# Shaping a minibinder against a Paenibacillus protein

A histidine stands out from one helix of the target, offering a ring that can both pack and hydrogen-bond. The target is a Paenibacillus peptide ABC transporter substrate-binding protein, possibly a single domain of it, and a 66-residue minibinder lays its strands across the site. All structures and binding effects here are model predictions, so experiments might show something different.

Target sequence: MGTSVVEALEQLKMTGVRMTPQRHAILTYLMDAMTHPTADEIHKSLSPQFPSMSVATIYNNLRLFVEAGLVRELTYGDDSSRFDADLSDHYHAICKSCGTIVDFEHPPLLEVERVASKETGFVVEGHRMEIYGLCGECSTAGNTH

Starting binder: QLRETVRDDDGEWILELRVAREEPDEILFRARYYDADTGRLVQDPEMRLRLRNGRWRLVGTSYAAQ

The two are predicted to dock like this:
């Protein structure tokens, strides 16, 4: 077995979140959908597979994922928490007119974290960044004609 | 290949891991979870890990092809 594989397995175990079938299902749902569901929406989608799994169980697993850095909790100032798999390099653009949220890919802004660490003395654990503006549909709705 | 017991409040499973792809900065594992009591296959996800800042991180999960 290669040293990279052994190291990867050891580091996965050190996250403190043991991956179980239910936890895989929740995380896979978040990864596959590439949407920003609430705990209730996740519960509705997974109930056929896991009929005894409550909304409370889903929320508790989401909290574990957030603490482990696998999931990010999103609040856009108006609604209940939404959740996003924080496993891929992407960010969100929010239309200020219609409220649509669109993902876009970009490497993590690690230089921002480095600067923040230096300036504040924080042990930085992450960041959140969002782009605001008008989506294509809303921007064309305001044309000069 | 690795085989181990996984246990929590929700149950107990035998996890079987194999390396499906290995690259310098990415490893794809195929996993199979068996119910520890019945031996039935419960789930067969794939897990993608990527090396970032000197640490391996879980960056994706999916199910095996139907």
């Amino acid at each position: 077995m290669g040293t990279s594989v052994v190291e990867a397995l050891e580091q996965l175990k050190m996250t403190g979140v043991r991956m179980t079938p239910q936890r895989h299902a929740i995380l896979t749902y978040l990864m596959d959908a590439m949407t920003h569901p609430t705990a209730d929406e996740i519960h509705k989608s997974l109930s056929p597979q896991f009929p005894s799994m409550s909304v409370a169980t889903i929320y508790n697993n989401l909290r574990l994922f957030v603490e482990a850095g696998l999931v990010r909790e999103l609040t856009y100032g108006d609604d209940s928490s939404r959740f996003d798999a924080d496993l891929s390099d992407h960010y969100h653009a929010i239309c200020k007119s219609c409220g649509t949220i669109v993902d876009f890919e970009h490497p993590p802004l690690l230089e921002v974290e480095r600067v923040a660490s230096k300036e504040t003395g924080f042990v930085v654990e992450g960041h959140r960044m969002e782009i605001y503006g008008l989506c294509g549909e809303c921007s064309t709705a305001g044309n000069t004609h | 290949q690795l085989r181990e017991t996984v246990r929590d409040d929700d149950g107990e499973w035998i996890l079987e891991l194999r390396v499906a792809r290995e690259e310098p900065d990415e490893i794809l594992f195929r996993a199979r979870y068996y119910d520890a009591d019945t031996g039935r296959l419960v789930q067969d996800p794939e897990m993608r890990l990527r090396l970032r800042n000197g640490r391996w991180r879980l960056v994706g999960t999916s199910y095996a092809a139907q």

That histidine is His24. Each mutant is built on the running best binder and compared with it, and its mutations carry forward only if it takes over that role.

## The outer strand and the target's first helix

Binder Gln1 has no steady target contact, and Val59 grazes target Met31 and Leu87. Suppose p.Gln1Tyr and p.Val59Met are introduced: what happens to binding?

It probably weakens. Tyr1 finds no steady partner, while Met59 rests on target Leu87. The contacts do not explain the decline.

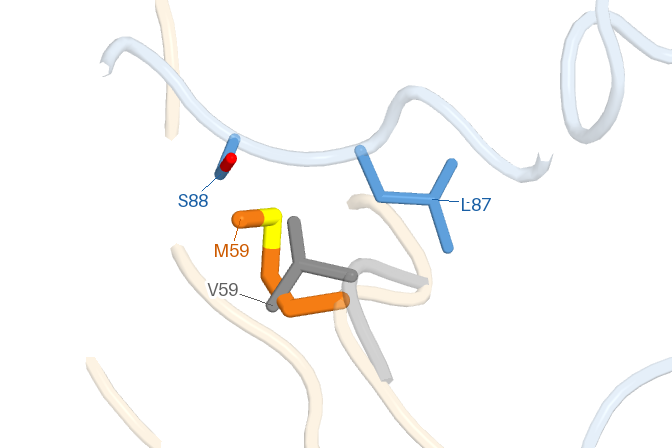
The site of p.Val59Met by target Leu87 and Ser88, with the old side chain gray, the new one orange and target residues blue. Each close-up shows one of several predicted models, with close polar atoms joined by dashes; the text follows the consensus of the predictions, so the two can differ.

Binder Phe29 lies against target Val5 and Leu9, while Trp56 covers target Glu7, Ala8 and Gln11. Would p.Phe29Ile with p.Trp56His strengthen the grip?

No, the predicted grip weakens. Ile29 only brushes target Ala8. His56 hydrogen-bonds to target Gln11 and meets Thr3, but leaves Glu7 and Ala8. Both smaller side chains may cover this helix less well, and their effects cannot be separated.

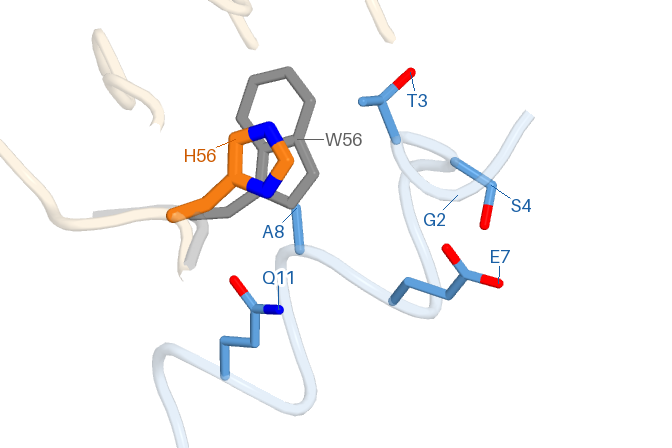
The site of p.Trp56His, with target Thr3, Glu7, Ala8 and Gln11.

What is the verdict on p.Phe29Val alone, replacing that same ring over target Val5 and Leu9: a help, a hindrance or neither?

A large hindrance, by prediction. No reliable bound arrangement emerges. Valine is probably too short to fill the hydrophobic space the ring leaves, and nothing else is changed to compensate.

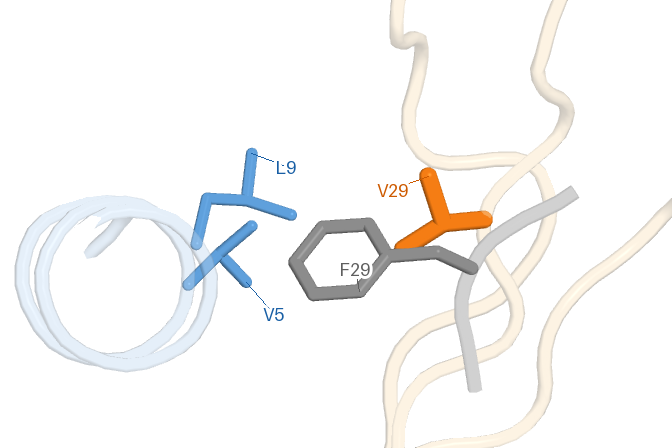
The site of p.Phe29Val, with target Val5 and Leu9.

## The fourth strand and its surroundings

Binder Gln43 touches target Pro21 and hydrogen-bonds to its backbone. Could p.Gln43Leu cost the binder some grip?

No, the modelled grip tightens, and this mutant becomes the running best. Leu43 gives up the hydrogen bond but nestles against target Pro21, His24 and Ala25, while binder Thr61 gains a hydrogen bond to His24. The two rings and methyl group of this patch plausibly suit leucine better than a polar amide.

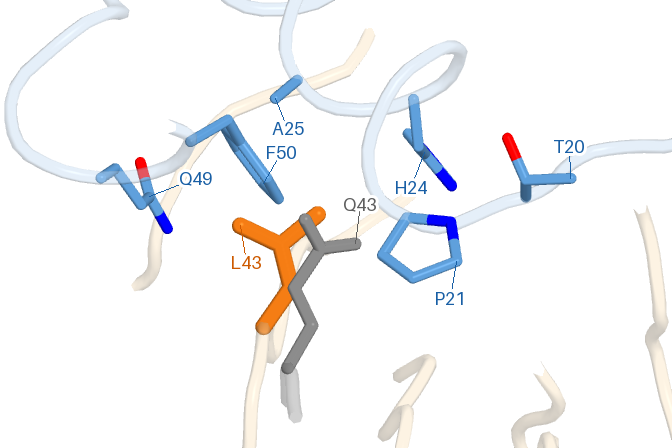
The site of p.Gln43Leu, with target Pro21, His24 and Ala25.

Binder Asp8 rests on target Thr20, and Asn53, in a loop, skims target Leu110, Glu113 and Arg114. Can p.Asp8Gly with p.Asn53Gln be regarded as beneficial?

No, the pair is predicted to be inconsequential and is not kept. Gly8 hardly reaches Thr20, and Gln53 still only skims Leu110 and Glu113. These contacts seem to bear little load.

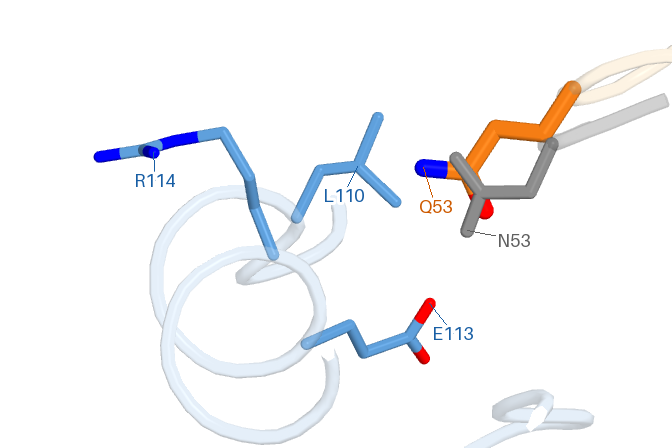
The site of p.Asn53Gln, with target Leu110, Glu113 and Arg114.

Binder Phe29 covers target Val5 and Leu9, and Leu49 meets target Ala8. Suppose p.Phe29Val and p.Leu49Phe arrive together: how does binding respond?

It likely improves, and both mutations join the running best. Val29 just grazes Val5, but Phe49 spans target Ala8, Leu9 and Leu12. Binder Leu17 and Leu58 also gain contact with Leu9 and Leu12, respectively. Since p.Phe29Val alone fares so poorly, the new ring probably compensates, covering the same hydrophobic helix face from the neighboring strand.

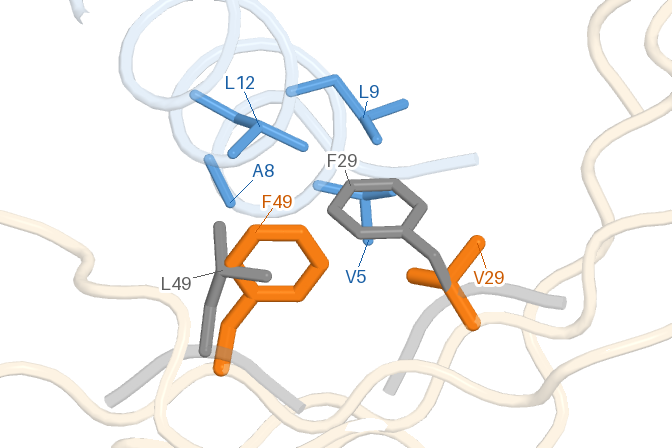
The sites of p.Leu49Phe and p.Phe29Val, with target Val5, Ala8, Leu9 and Leu12.

Binder Arg55 makes only glancing contact with target Gln11. Would p.Arg55Trp strengthen the hold?

No, predicted binding stays roughly where it is, so the running best keeps arginine. Trp55 does settle against target Gln11 and Met14, but that extra contact apparently adds little.

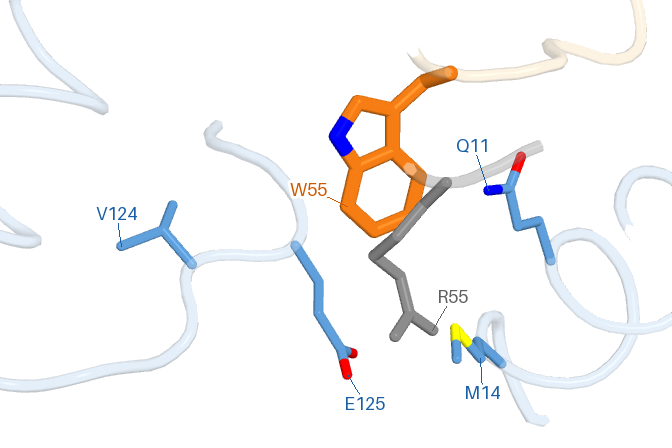
The site of p.Arg55Trp, with target Gln11, Met14, Val124 and Glu125.

Binder Phe49 spans target Ala8, Leu9 and Leu12, while Arg57 lies along target Glu125 and hydrogen-bonds to its backbone. Is p.Phe49Tyr with p.Arg57Asn a help, a hindrance or neither?

A predicted hindrance. Tyr49 only brushes Leu12, and Asn57 has no lasting contact. A hydroxyl may be unwelcome on this nonpolar patch, and asparagine may be too short to reach Glu125. Either could be responsible.

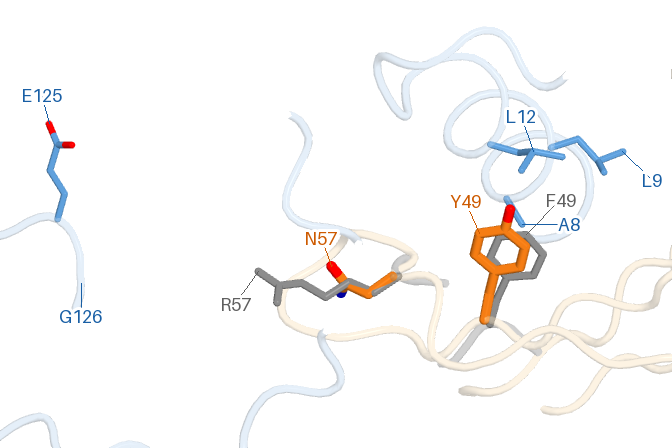
The sites of p.Phe49Tyr and p.Arg57Asn, with target Ala8, Leu9, Leu12 and Glu125.

Could p.Phe49Gln with p.Arg57Asn, altering those same contacts with the target's first helix and Glu125, cost some grip?

Yes, the computed grip loosens. Gln49 meets target Ala8 and Gln11 but neither leucine, and Asn57 merely grazes Gln11. Position 49 again seems to prefer a nonpolar ring, although the shared p.Arg57Asn could account for both results.

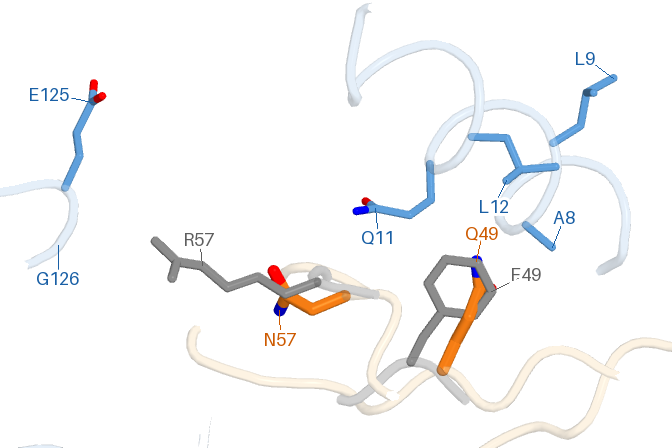
The sites of p.Phe49Gln and p.Arg57Asn, with target Ala8, Leu9, Gln11, Leu12 and Glu125.

## From target Arg18 to Thr28

Binder Val6 sits against target Arg18 and Thr20, and Arg55 skims target Gln11. Can p.Val6Tyr with p.Arg55Ile be counted as beneficial?

No, the pair is predicted to be strongly detrimental. Tyr6 keeps only Arg18, while Ile55 rests on Gln11. Binder Trp13 loses target Thr20, and Phe49 loses target Leu9. The bulky tyrosine may unsettle the fit, though neither mutation is tried alone.

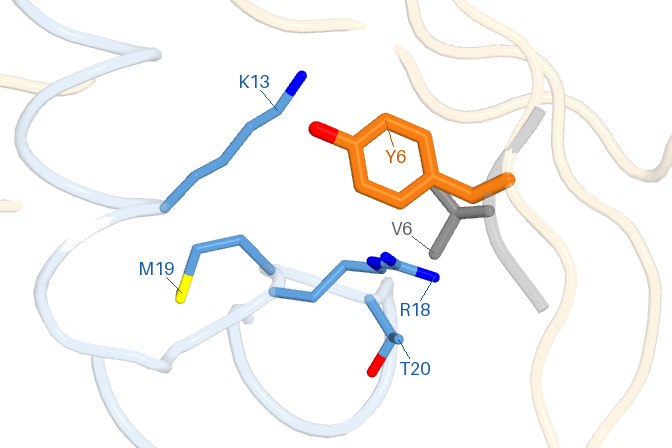
The site of p.Val6Tyr, with target Lys13, Arg18, Met19 and Thr20.

Binder Tyr33 fits against target Met19, Thr20, Pro21 and His24, hydrogen-bonding to His24 and the Met19 backbone. Binder Met47 also touches His24. Suppose p.Tyr33Ala and p.Met47Val are made: what becomes of binding?

It probably weakens sharply, and the binder cannot be placed with confidence. Alanine lacks both the ring and the hydroxyl behind those contacts, but shortening residue 47 may matter too.

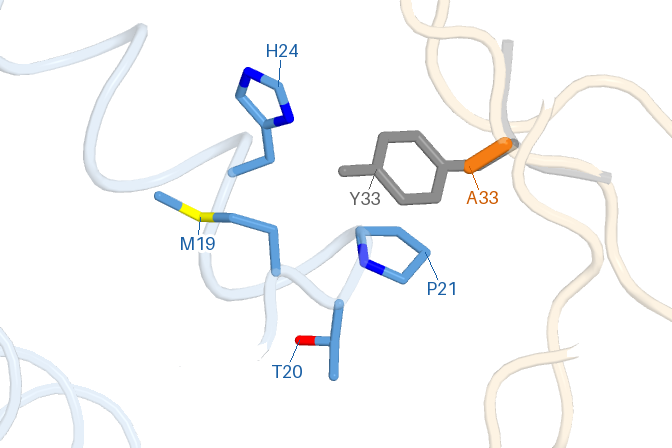
The p.Tyr33Ala mutation laid onto the earlier design's pose, with target Met19, Thr20, Pro21 and His24.

Binder Trp13 covers target Thr20, Pro21 and Gln22, and Tyr63 leans on target Thr28. Would p.Trp13Ile with p.Tyr63Thr tighten the grip?

No, the expected grip is far weaker, with no dependable structure of the complex. Trading two broad rings for small branched side chains presumably removes too much packing surface.

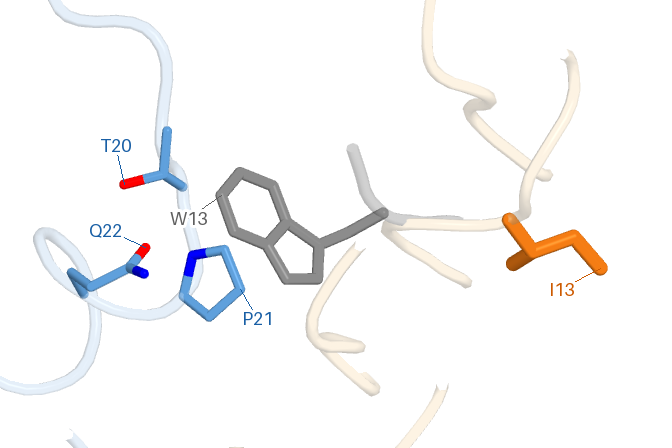
The p.Trp13Ile mutation laid onto the earlier design's pose, with target Thr20, Pro21 and Gln22.

Binder Met47 lies against target His24. What is the verdict on p.Met47Leu: help, hindrance or neither?

A major hindrance in the prediction. Leu47 still meets His24, and binder Val6 loses target Thr20, which hardly explains so large a drop. Perhaps flexible, unbranched methionine fits where branched side chains do not.

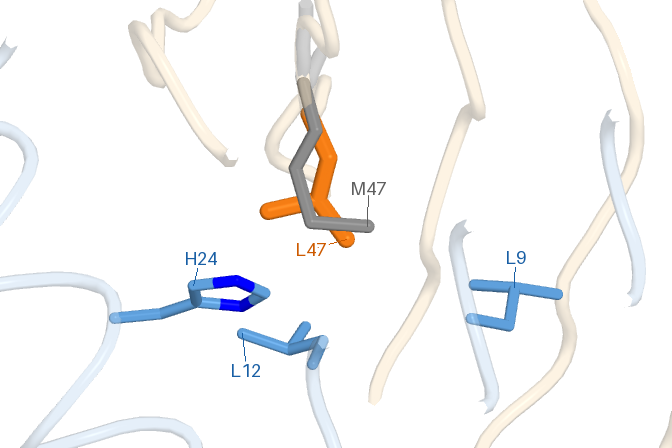
The site of p.Met47Leu, with target Leu9, Leu12 and His24.

## The binder's first loop and the face of its sheet

Binder Asp9 sits in a loop without a steady target partner. Could p.Asp9Gly cost any grip?

No, the modelled grip stays about the same, and the mutation is left behind. Gly9 is equally unengaged, which probably explains the tolerance, although binder Arg57 loses its hydrogen bond to target Glu125.

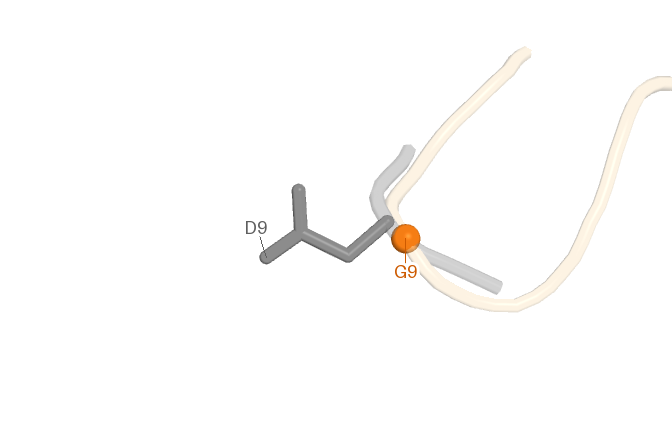
The site of p.Asp9Gly, with no target residue close enough to draw.

Binder Arg7 and Val29 lightly touch target Arg18 and Val5, respectively. Can p.Arg7Met with p.Val29Phe be considered good for engaging the target?

No, the computed effect is highly detrimental. Phe29 reaches target Val5, Ala8 and Leu9, but binder Phe49 loses Leu9 and Trp56 loses its backbone hydrogen bond to target Gln11. The two phenylalanines may compete for one patch, though a contribution from p.Arg7Met cannot be excluded.

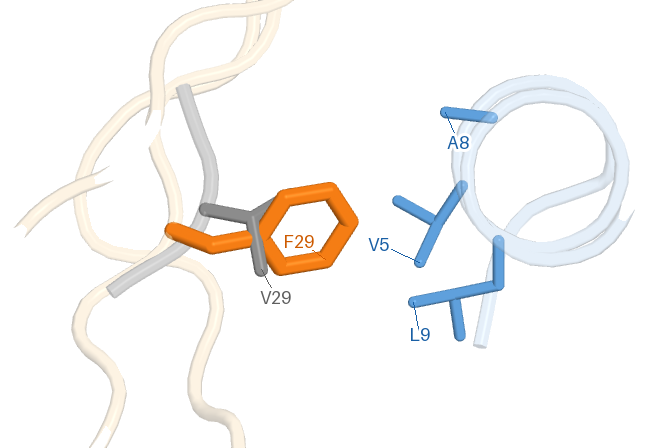
The site of p.Val29Phe, with target Val5, Ala8 and Leu9.

Binder Trp13 covers target Thr20 through Gln22. Binder Thr61 contacts target His24, Leu27 and Thr28, hydrogen-bonding to His24 and Thr28. Suppose p.Trp13Ile is paired with p.Thr61Ala: what happens?

Binding probably falls steeply, and no trustworthy placement emerges. Alanine has no hydroxyl for hydrogen bonding. Both mutants carrying p.Trp13Ile fare very badly, which suggests that the tryptophan matters without isolating it.

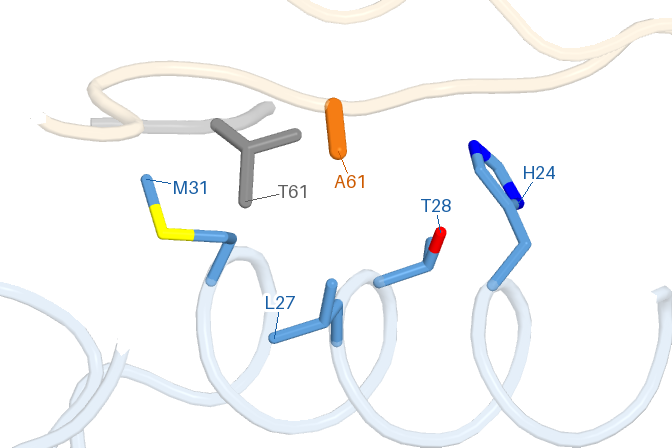
The site of p.Thr61Ala, with target His24, Leu27, Thr28 and Met31.

Binder Pro45 presses on target His24, and Arg55 grazes target Gln11. Would p.Pro45Gly with p.Arg55Trp strengthen the grip?

Yes, predicted binding strengthens, and both mutations are kept. Gly45 scarcely meets His24, but the backbone of neighboring Glu46 now hydrogen-bonds to it. Binder Met47 reaches target Met19, and Trp55 lies on target Gln11 and Met14. Because p.Arg55Trp alone changes little, the gain likely depends on p.Pro45Gly, perhaps together with the tryptophan. Removing proline's rigid ring may let the strand's backbone approach the histidine.

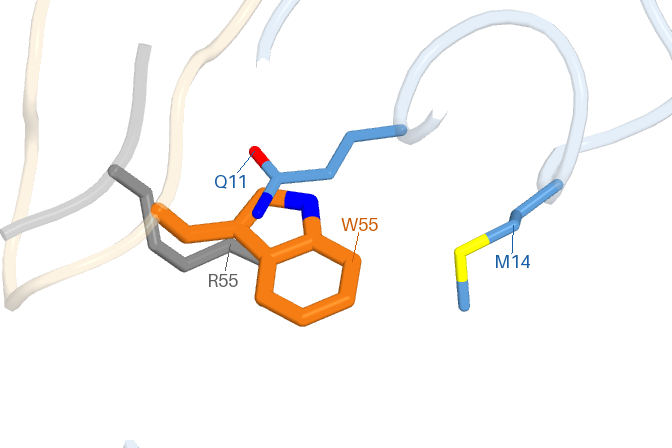
The site of p.Arg55Trp, with target Gln11 and Met14.

## The whole interface

This last mutant is the overall best, predicted to bind far better than the starting design. It carries p.Phe29Val, p.Gln43Leu, p.Pro45Gly, p.Leu49Phe and p.Arg55Trp.

Final binder: QLRETVRDDDGEWILELRVAREEPDEILVRARYYDADTGRLVLDGEMRFRLRNGWWRLVGTSYAAQ

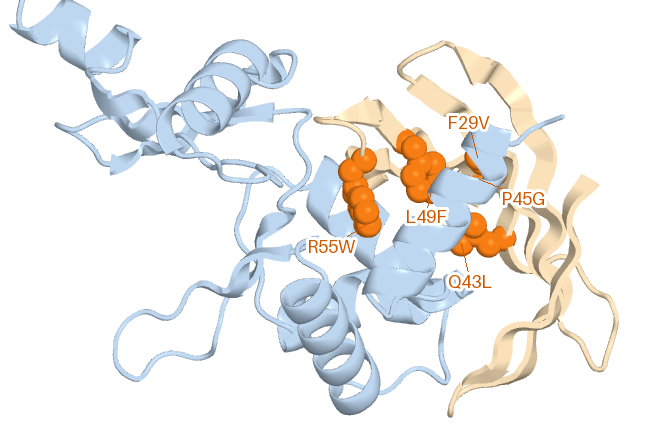
The whole final complex, with the target pale blue, the binder pale orange and side chains that differ from the start as orange spheres.

Along the target's first helix, the predictions favor nonpolar cover from binder Phe49 beside a small Val29, with Trp56 retained over target Ala8 and Gln11. Around target Pro21 and His24, they favor a hydrophobic Leu43, a flexible Gly45 (tried only alongside Trp55) and an unbranched Met47. They also favor keeping the binder's aromatic Trp13, Tyr33 and Tyr63, the hydroxyl of Thr61 and the long reach of Arg57, although that evidence comes from paired mutations.

The same predictions argue against branching at binder position 47 and against shrinking position 29 without a ring at 49. More tentatively, they discourage phenylalanines at both 29 and 49, a polar group at 49 and extra bulk at 6.